The target was a 123-residue protein sequence from Kaistella carnis, annotated as a glyoxalase and possibly representing a single domain. The site combined a helical face rich in arginine with an extended loop near the N-terminus that offered hydrophobic side chains and exposed backbone. All the complexes described here were modeled, and the binding outcomes were predicted from those models rather than measured.

Target sequence: MITKLDLRETLDIPVLENSTEVENFQNQTLRPILKLQNDHFVTLFESYAKRQKSDYDTLSGAKKRTFIEISLQKDMVLKNTFIGMTIGLFTSEELAVYAAQHKDYNRRIVTMIIERLKSHTQS

Starting binder, a 75-residue minibinder with three helices: HVTFAEVRERIDRVADERAERGIHSRALDDRLDDAAWAFADVRFRAEGDDDDEEVQRVLRVLAALLERLLREVRQ

This is the structural model for those sequences.
Amino acid sequence: MITKLDLRETLDIPVLENSTEVENFQNQTLRPILKLQNDHFVTLFESYAKRQKSDYDTLSGAKKRTFIEISLQKDMVLKNTFIGMTIGLFTSEELAVYAAQHKDYNRRIVTMIIERLKSHTQS
Amino acid sequence: HVTFAEVRERIDRVADERAERGIHSRALDDRLDDAAWAFADVRFRAEGDDDDEEVQRVLRVLAALLERLLREVRQ
Repeated sequence: MITKLDLRETLDIPVLENSTEVENFQNQTLRPILKLQNDHFVTLFESYAKRQKSDYDTLSGAKKRTFIEISLQKDMVLKNTFIGMTIGLFTSEELAVYAAQHKDYNRRIVTMIIERLKSHTQS
Repeated sequence: HVTFAEVRERIDRVADERAERGIHSRALDDRLDDAAWAFADVRFRAEGDDDDEEVQRVLRVLAALLERLLREVRQ
């Protein structure tokens, strides 16, 4: 236990200084919401992928990651579903912050969901 | 000099080797998720410019962290 705890502390990610309002919202609001919904995003995406491509499960990790990125960039129904699942968990105050810069926040939401899906691929 | 592409490749390699070996570890998954989040965060801040000194420091830390995770997967 002590050895594993020490390793966790040494693996901490350095924090860049002088975060903007958008970066703070990303790291303080978006991150916990996306982490909370991780299993939902993974399950829903895998269901989607199998309907779109019957051999999806047999793809290499690299091909799955390419398919993830293309799907979330080009399928507007899928993209907006995942954005809606995220913003639906905002407080009213958080929703107002989001609405003021929704294009930038949507780009960040989609990018971060893509990264989570990519890190959970099974080869 | 560590590039965004090199860090991306290491994230992908950890994920692929974990899957190939059938490893199911919440601790490993959490650390890989944290590394992937930090990678995307620094990429947003840098706007693709990996020559900045502070960006390089973060990328080197991420590369080293991912190499440790890869060694854990291979053990």

Helix 2 of the binder supplied much of the starting interface. Its W37 lay among target residues Q26, L30, R31, L34 and M112, while its F44 rested against the target's R107, R108, T111 and M112. Helix 1 formed salt bridges to target R65 and E115, and helix 3 met the target loop at L11, I13 and P14. This design was the initial reference, and a mutant replaced the reference only by ranking higher.

The mutant D16E+R43Y+F44M+R68K ranked far lower. In the reference, binder D16 and R43 had formed salt bridges with target R65 and E115, respectively, F44 had covered the patch around target T111, and R68 had lacked a regular partner. The mutant could not be placed reliably on the target, so its contacts were unknown. Losing a charge and an aromatic ring from adjacent positions may have mattered, but no single mutation could be blamed.

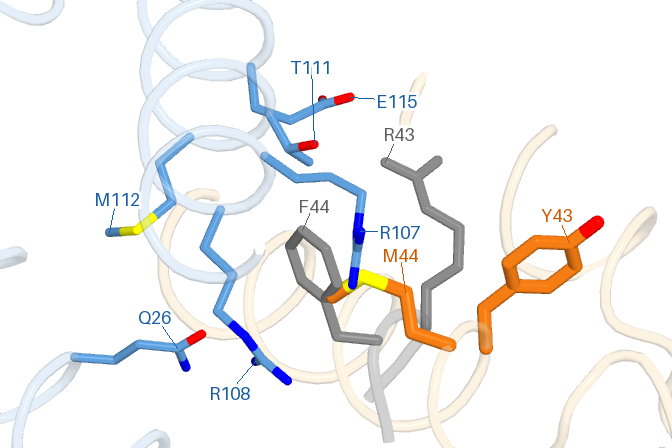
Binder mutations F44M and R43Y near target R107, R108, T111, M112 and E115, with old side chains in gray, new ones in orange and target residues in blue. Throughout, dashed lines are the polar contacts of just the one model drawn; the text follows the consensus of the predictions, so the two can differ.

D33E+D41R+L62A+L65Y reduced predicted binding. On helix 2, the longer E33 kept the links to target R116 and H120 and reached K35, but gave up a hydrogen bond to S119. Binder R41 only grazed the surface where D41 had hydrogen-bonded to target Q26. On helix 3, A62 no longer reached target I13, and Y65 lay against target T10 instead of L11. These losses plausibly outweighed the added salt bridge.

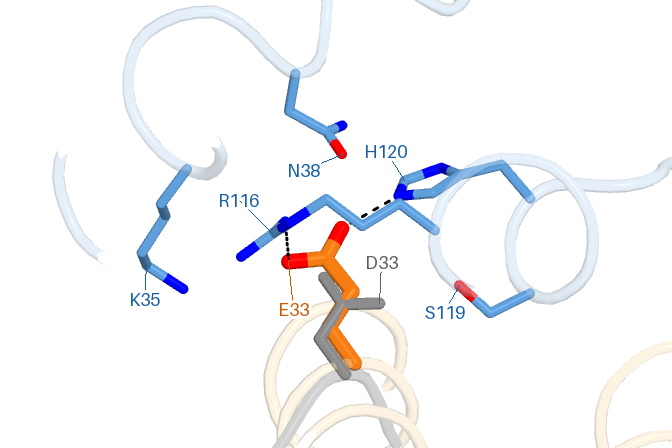
Binder mutation D33E with target K35, R116, S119 and H120.

F44R, on its own, was predicted to be severely damaging. The phenylalanine had lain against target T111 and M112 and the flanking R107 and R108, whereas the mutant gave no dependable binding geometry. Arginines can offer their aliphatic stems to a hydrophobic neighbor, but their charged tips repel another arginine, which was probably the difficulty here.

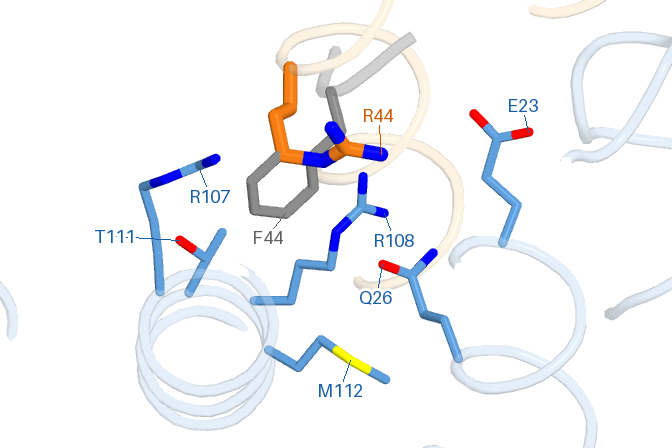
Binder mutation F44R with target R107, R108, T111 and M112.

D12E+R68E was a much poorer predicted binder. On helix 1, E12 preserved the packing and salt bridge that D12 had made with target R65, and binder position 68 had no consistent partner before or after. Binder A15 even gained a contact with target S119. The contacts did not explain the drop.

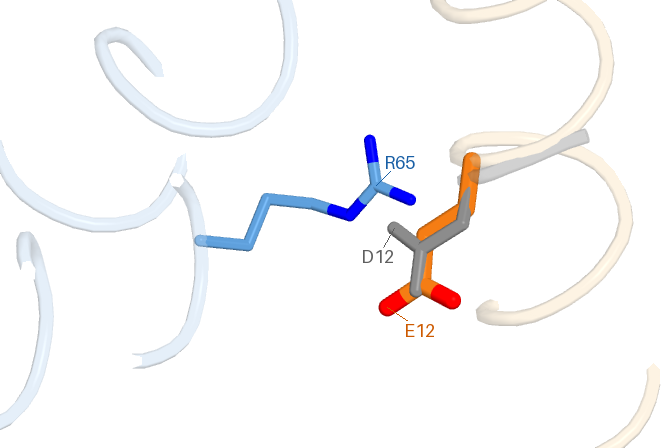
Binder mutation D12E beside target R65.

With E54G, predicted binding was essentially unchanged, and the starting design remained the reference. This helix 3 position only brushed target L16 as either glutamate or glycine, so the side chain seemed to contribute little at this stage.

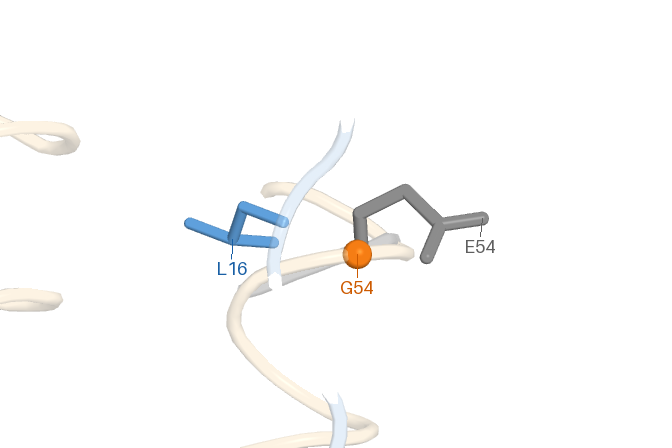
Binder mutation E54G beside target L16.

W37Y was predicted to weaken binding. The tyrosine retained contact with target R31 and M112 and hydrogen-bonded to N27 and the backbone of Q26, but it lost the tryptophan's packing against Q26, L30 and L34. Nearby, binder A40 came away from target M112. The smaller, more polar ring probably filled this partly hydrophobic site less well, and contacts gained elsewhere did not compensate.

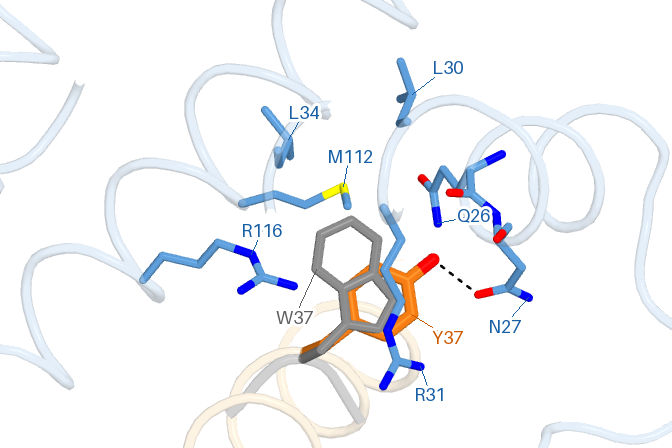
Binder mutation W37Y among target Q26, N27, L30, R31, L34 and M112.

E20D+R31K+E54D+V58R was predicted to be tolerated but offered no advantage, and it was not kept. Binder K31 no longer sat near the similarly charged target R8, and binder D20 gained a hydrogen bond to target S123. Positions 54 and 58 of the binder contributed little before or after, while its R45 lost some contacts with target L16, S19 and E23. Gains and losses may have cancelled.

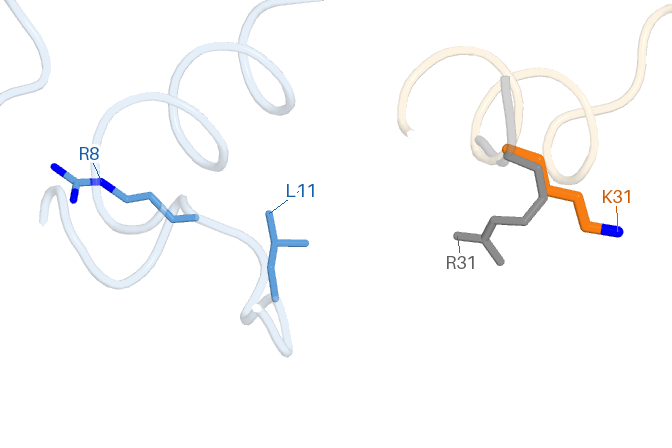
Binder mutation R31K with target R8 and L11.

F44L improved predicted binding and became the reference. Leucine contacted target R108 and T111, a smaller footprint than that of phenylalanine, which had also reached R107 and M112. Elsewhere, binder D34 settled against target I13, and binder E54 found the backbone of target E17. A compact, branched hydrophobe may have suited the patch while letting the binder sit better along the target loop.

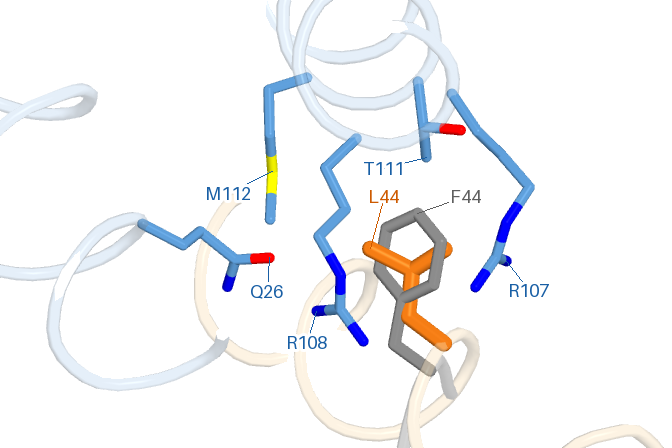
Binder mutation F44L with target R107, R108, T111 and M112.

On that background, R8L+R57N sharply reduced predicted binding. Binder R8 on helix 1 had formed a salt bridge with target E115, despite lying near K118, and binder R57 on helix 3 had hydrogen-bonded to the backbone of target V15. No trustworthy arrangement emerged for the mutant. Leucine cannot form a salt bridge and asparagine has far less reach than arginine, so either loss, or both, could have been responsible.

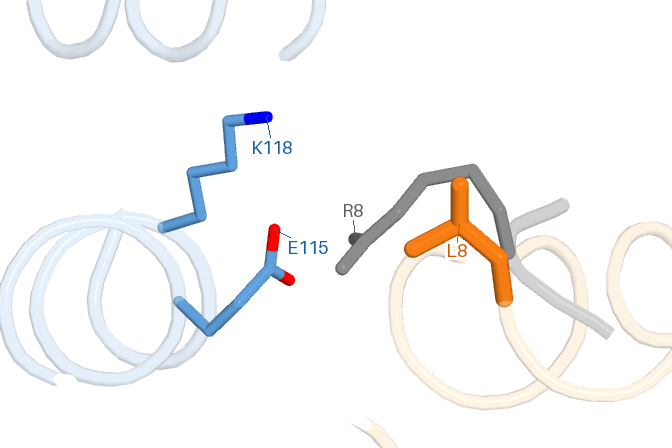
Binder mutation R8L with target E115 and K118.

R31Q+D33E+R43D+E54R ranked lower than the reference. Binder Q31 gained contact with target L11, and E33 formed salt bridges with target R31 and R116 but lost the hydrogen bonds to S119 and H120. The charge reversals removed the salt bridge from binder position 43 to target E115 and the hydrogen bond from position 54 to the backbone of target E17. D33E had now appeared in two poorer predicted binders, though never alone.

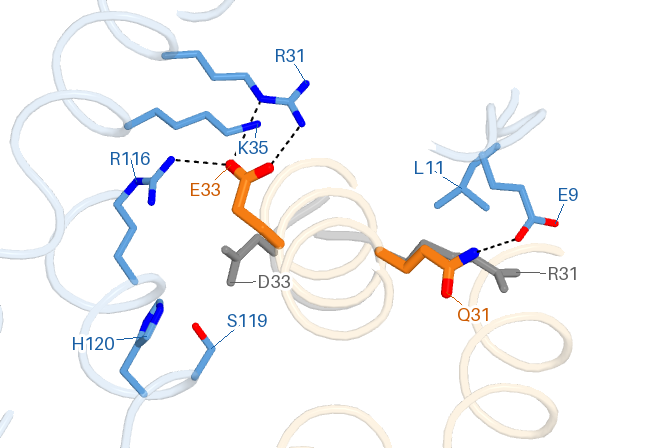
Binder mutations D33E and R31Q with target L11, R31, R116, S119 and H120.

D33G+D50R was predicted to strengthen binding, and both mutations joined F44L in the reference. Glycine gave up the aspartate's interactions with target R116, S119 and H120, leaving a hydrogen bond from its backbone to R116. The neighboring binder D34 switched its salt bridging from target R31 to K35 and R116. In the loop after helix 2, where D50 had been idle, R50 reached the target's N18 backbone, lay against T20 and paired with E23. That new attachment was an attractive explanation, although the two mutations were not tested separately.

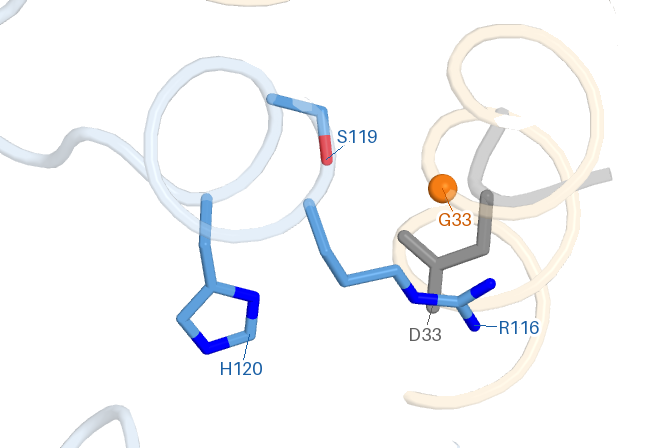
Binder mutation D33G with target R116, S119 and H120.

V55T left predicted binding about the same and was not carried forward. The valine on helix 3 had only skimmed target L16, and the similarly sized but polar threonine made no lasting contact. Binder D41 and V58 also lost their packing against L16, at no evident cost.

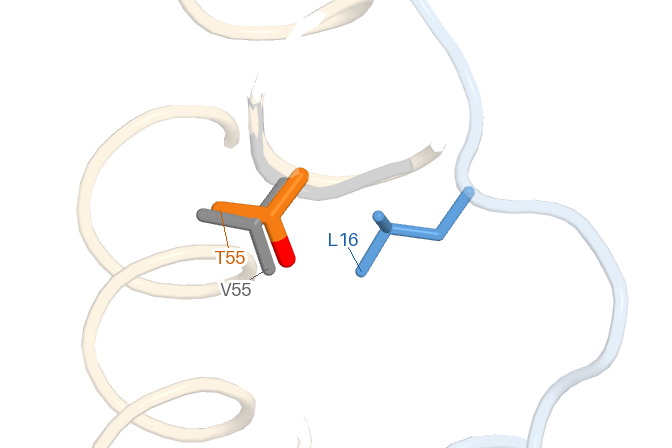
Binder mutation V55T beside target L16.

I11F+A15L+D29Q+E53A was a better predicted binder and became the reference. On helix 1, L15 extended to target R65 and S119, which alanine had scarcely reached. On helix 2, Q29 hydrogen-bonded to target S119 and H120, engaging the pair that binder D33 had once held. Binder R43 also gained a salt bridge to target E69, while binder L32 left S119. Neither F11 nor A53 had a steady partner on the target, so L15 and Q29 were the likelier contributors, though effects within the binder's fold remained possible.

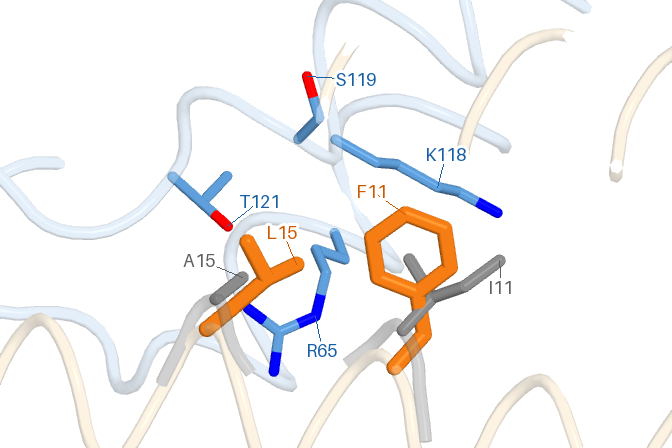
Binder mutations A15L and I11F with target R65, K118, S119 and T121.

Predicted binding was greatly reduced by D30E+L44R. Leucine had by now been resting against target R107, R108 and T111, whereas arginine kept only R108 and brought two positive charges together. Binder E47 also lost its salt bridge to target R107. Binder E30 gained a salt bridge to target R116, but G33 and D34 lost their links to that residue. Taken with F44R, this suggested that arginine at position 44 was the main problem.

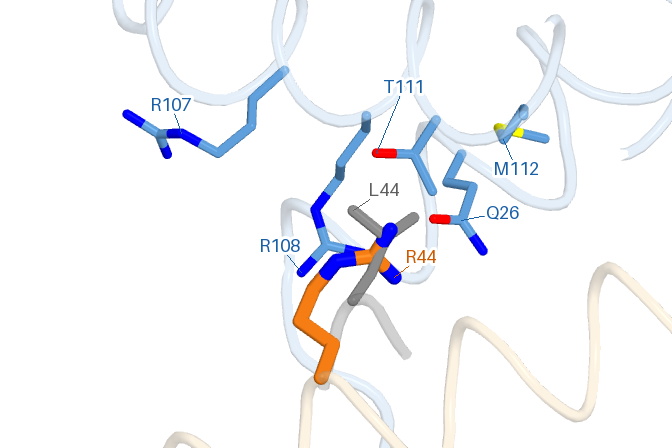
Binder mutation L44R with target R107, R108, T111 and M112.

A35G+R45S ranked far below the reference. Binder R45 had lain along target L16, hydrogen-bonded to the backbone of E17 and N18, and formed a salt bridge with E23. The short serine managed only a hydrogen bond to E23. Binder position 35 remained marginal to target I13, so the lost hold on the target loop was the more obvious cause, although glycine could also have destabilized helix 2.

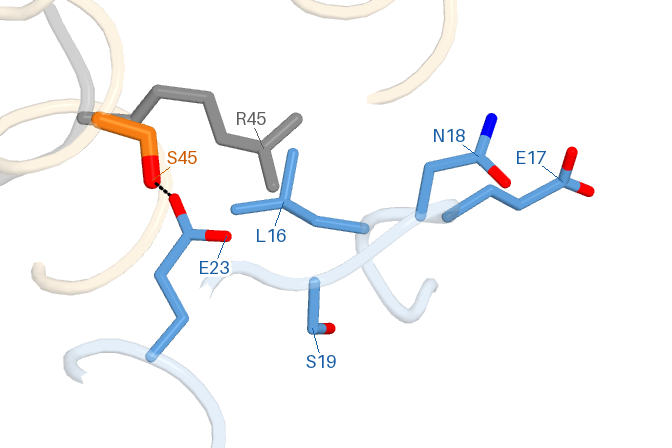
Binder mutation R45S with target L16, E17, N18, S19 and E23.

R8Q+W37Y+E54A+V58E ranked about level with the reference and did not replace it. Binder Q8 lost both the salt bridge to target E115 and the unfavorable proximity to K118. Y37 preserved the tryptophan's packing against target R31, L34, K35, M112 and R116, and hydrogen-bonded to the backbone of L34 and K35 instead of M112. On helix 3, A54 still touched target E17, without the former hydrogen bond or charge repulsion, and E58 kept target L16 but lost P14. Tyrosine may have fitted this background better than the starting one, or the accompanying mutations may have offset its cost.

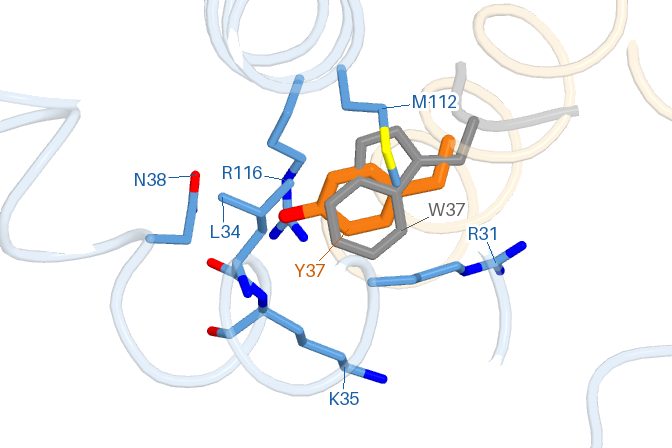
Binder mutation W37Y among target R31, L34, K35, M112 and R116.

The best design overall carried I11F+A15L+D29Q+D33G+F44L+D50R+E53A. It ranked far higher than the starting design, and its interface was predicted with confidence.

Final binder sequence: HVTFAEVRERFDRVLDERAERGIHSRALQDRLGDAAWAFADVRLRAEGDRDDAEVQRVLRVLAALLERLLREVRQ

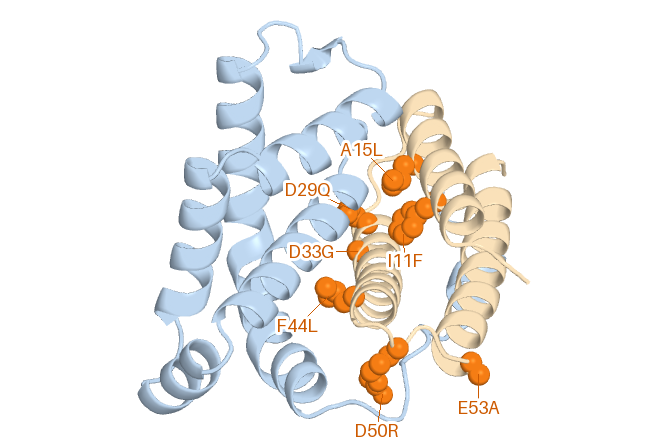
The whole final complex, with the target in pale blue, the binder in pale orange and the side chains that differ from the start as orange spheres.

Against this target, the predictions favored a binder whose helix 2 placed hydrophobic side chains on the helical face and long basic ones toward the loop. Binder position 44 gave the clearest lesson: leucine was preferred to phenylalanine beside target R107, R108 and T111. Position 37 suited a large aromatic residue against target R31, L34 and M112, with tryptophan the safer choice and tyrosine tolerated only in a later combination. Arginines at binder positions 45 and 50 offered the reach and charge to engage both the target loop backbone and E23.

Around that core, the highest-ranked design had a leucine at binder position 15 against target R65 and S119, and a glutamine at 29 bonding to target S119 and H120, alongside glycine at 33, although these were only assessed in combinations. It retained acidic residues at 12 and 16 for target R65, arginines at 8 and 43 for target E115, and an arginine at 57 for the backbone of target V15. The predictions argued most clearly against arginine at position 44. With less certainty, because other mutations came along, they also discouraged shortening R45, replacing R43 or R57, and putting glutamate at position 33.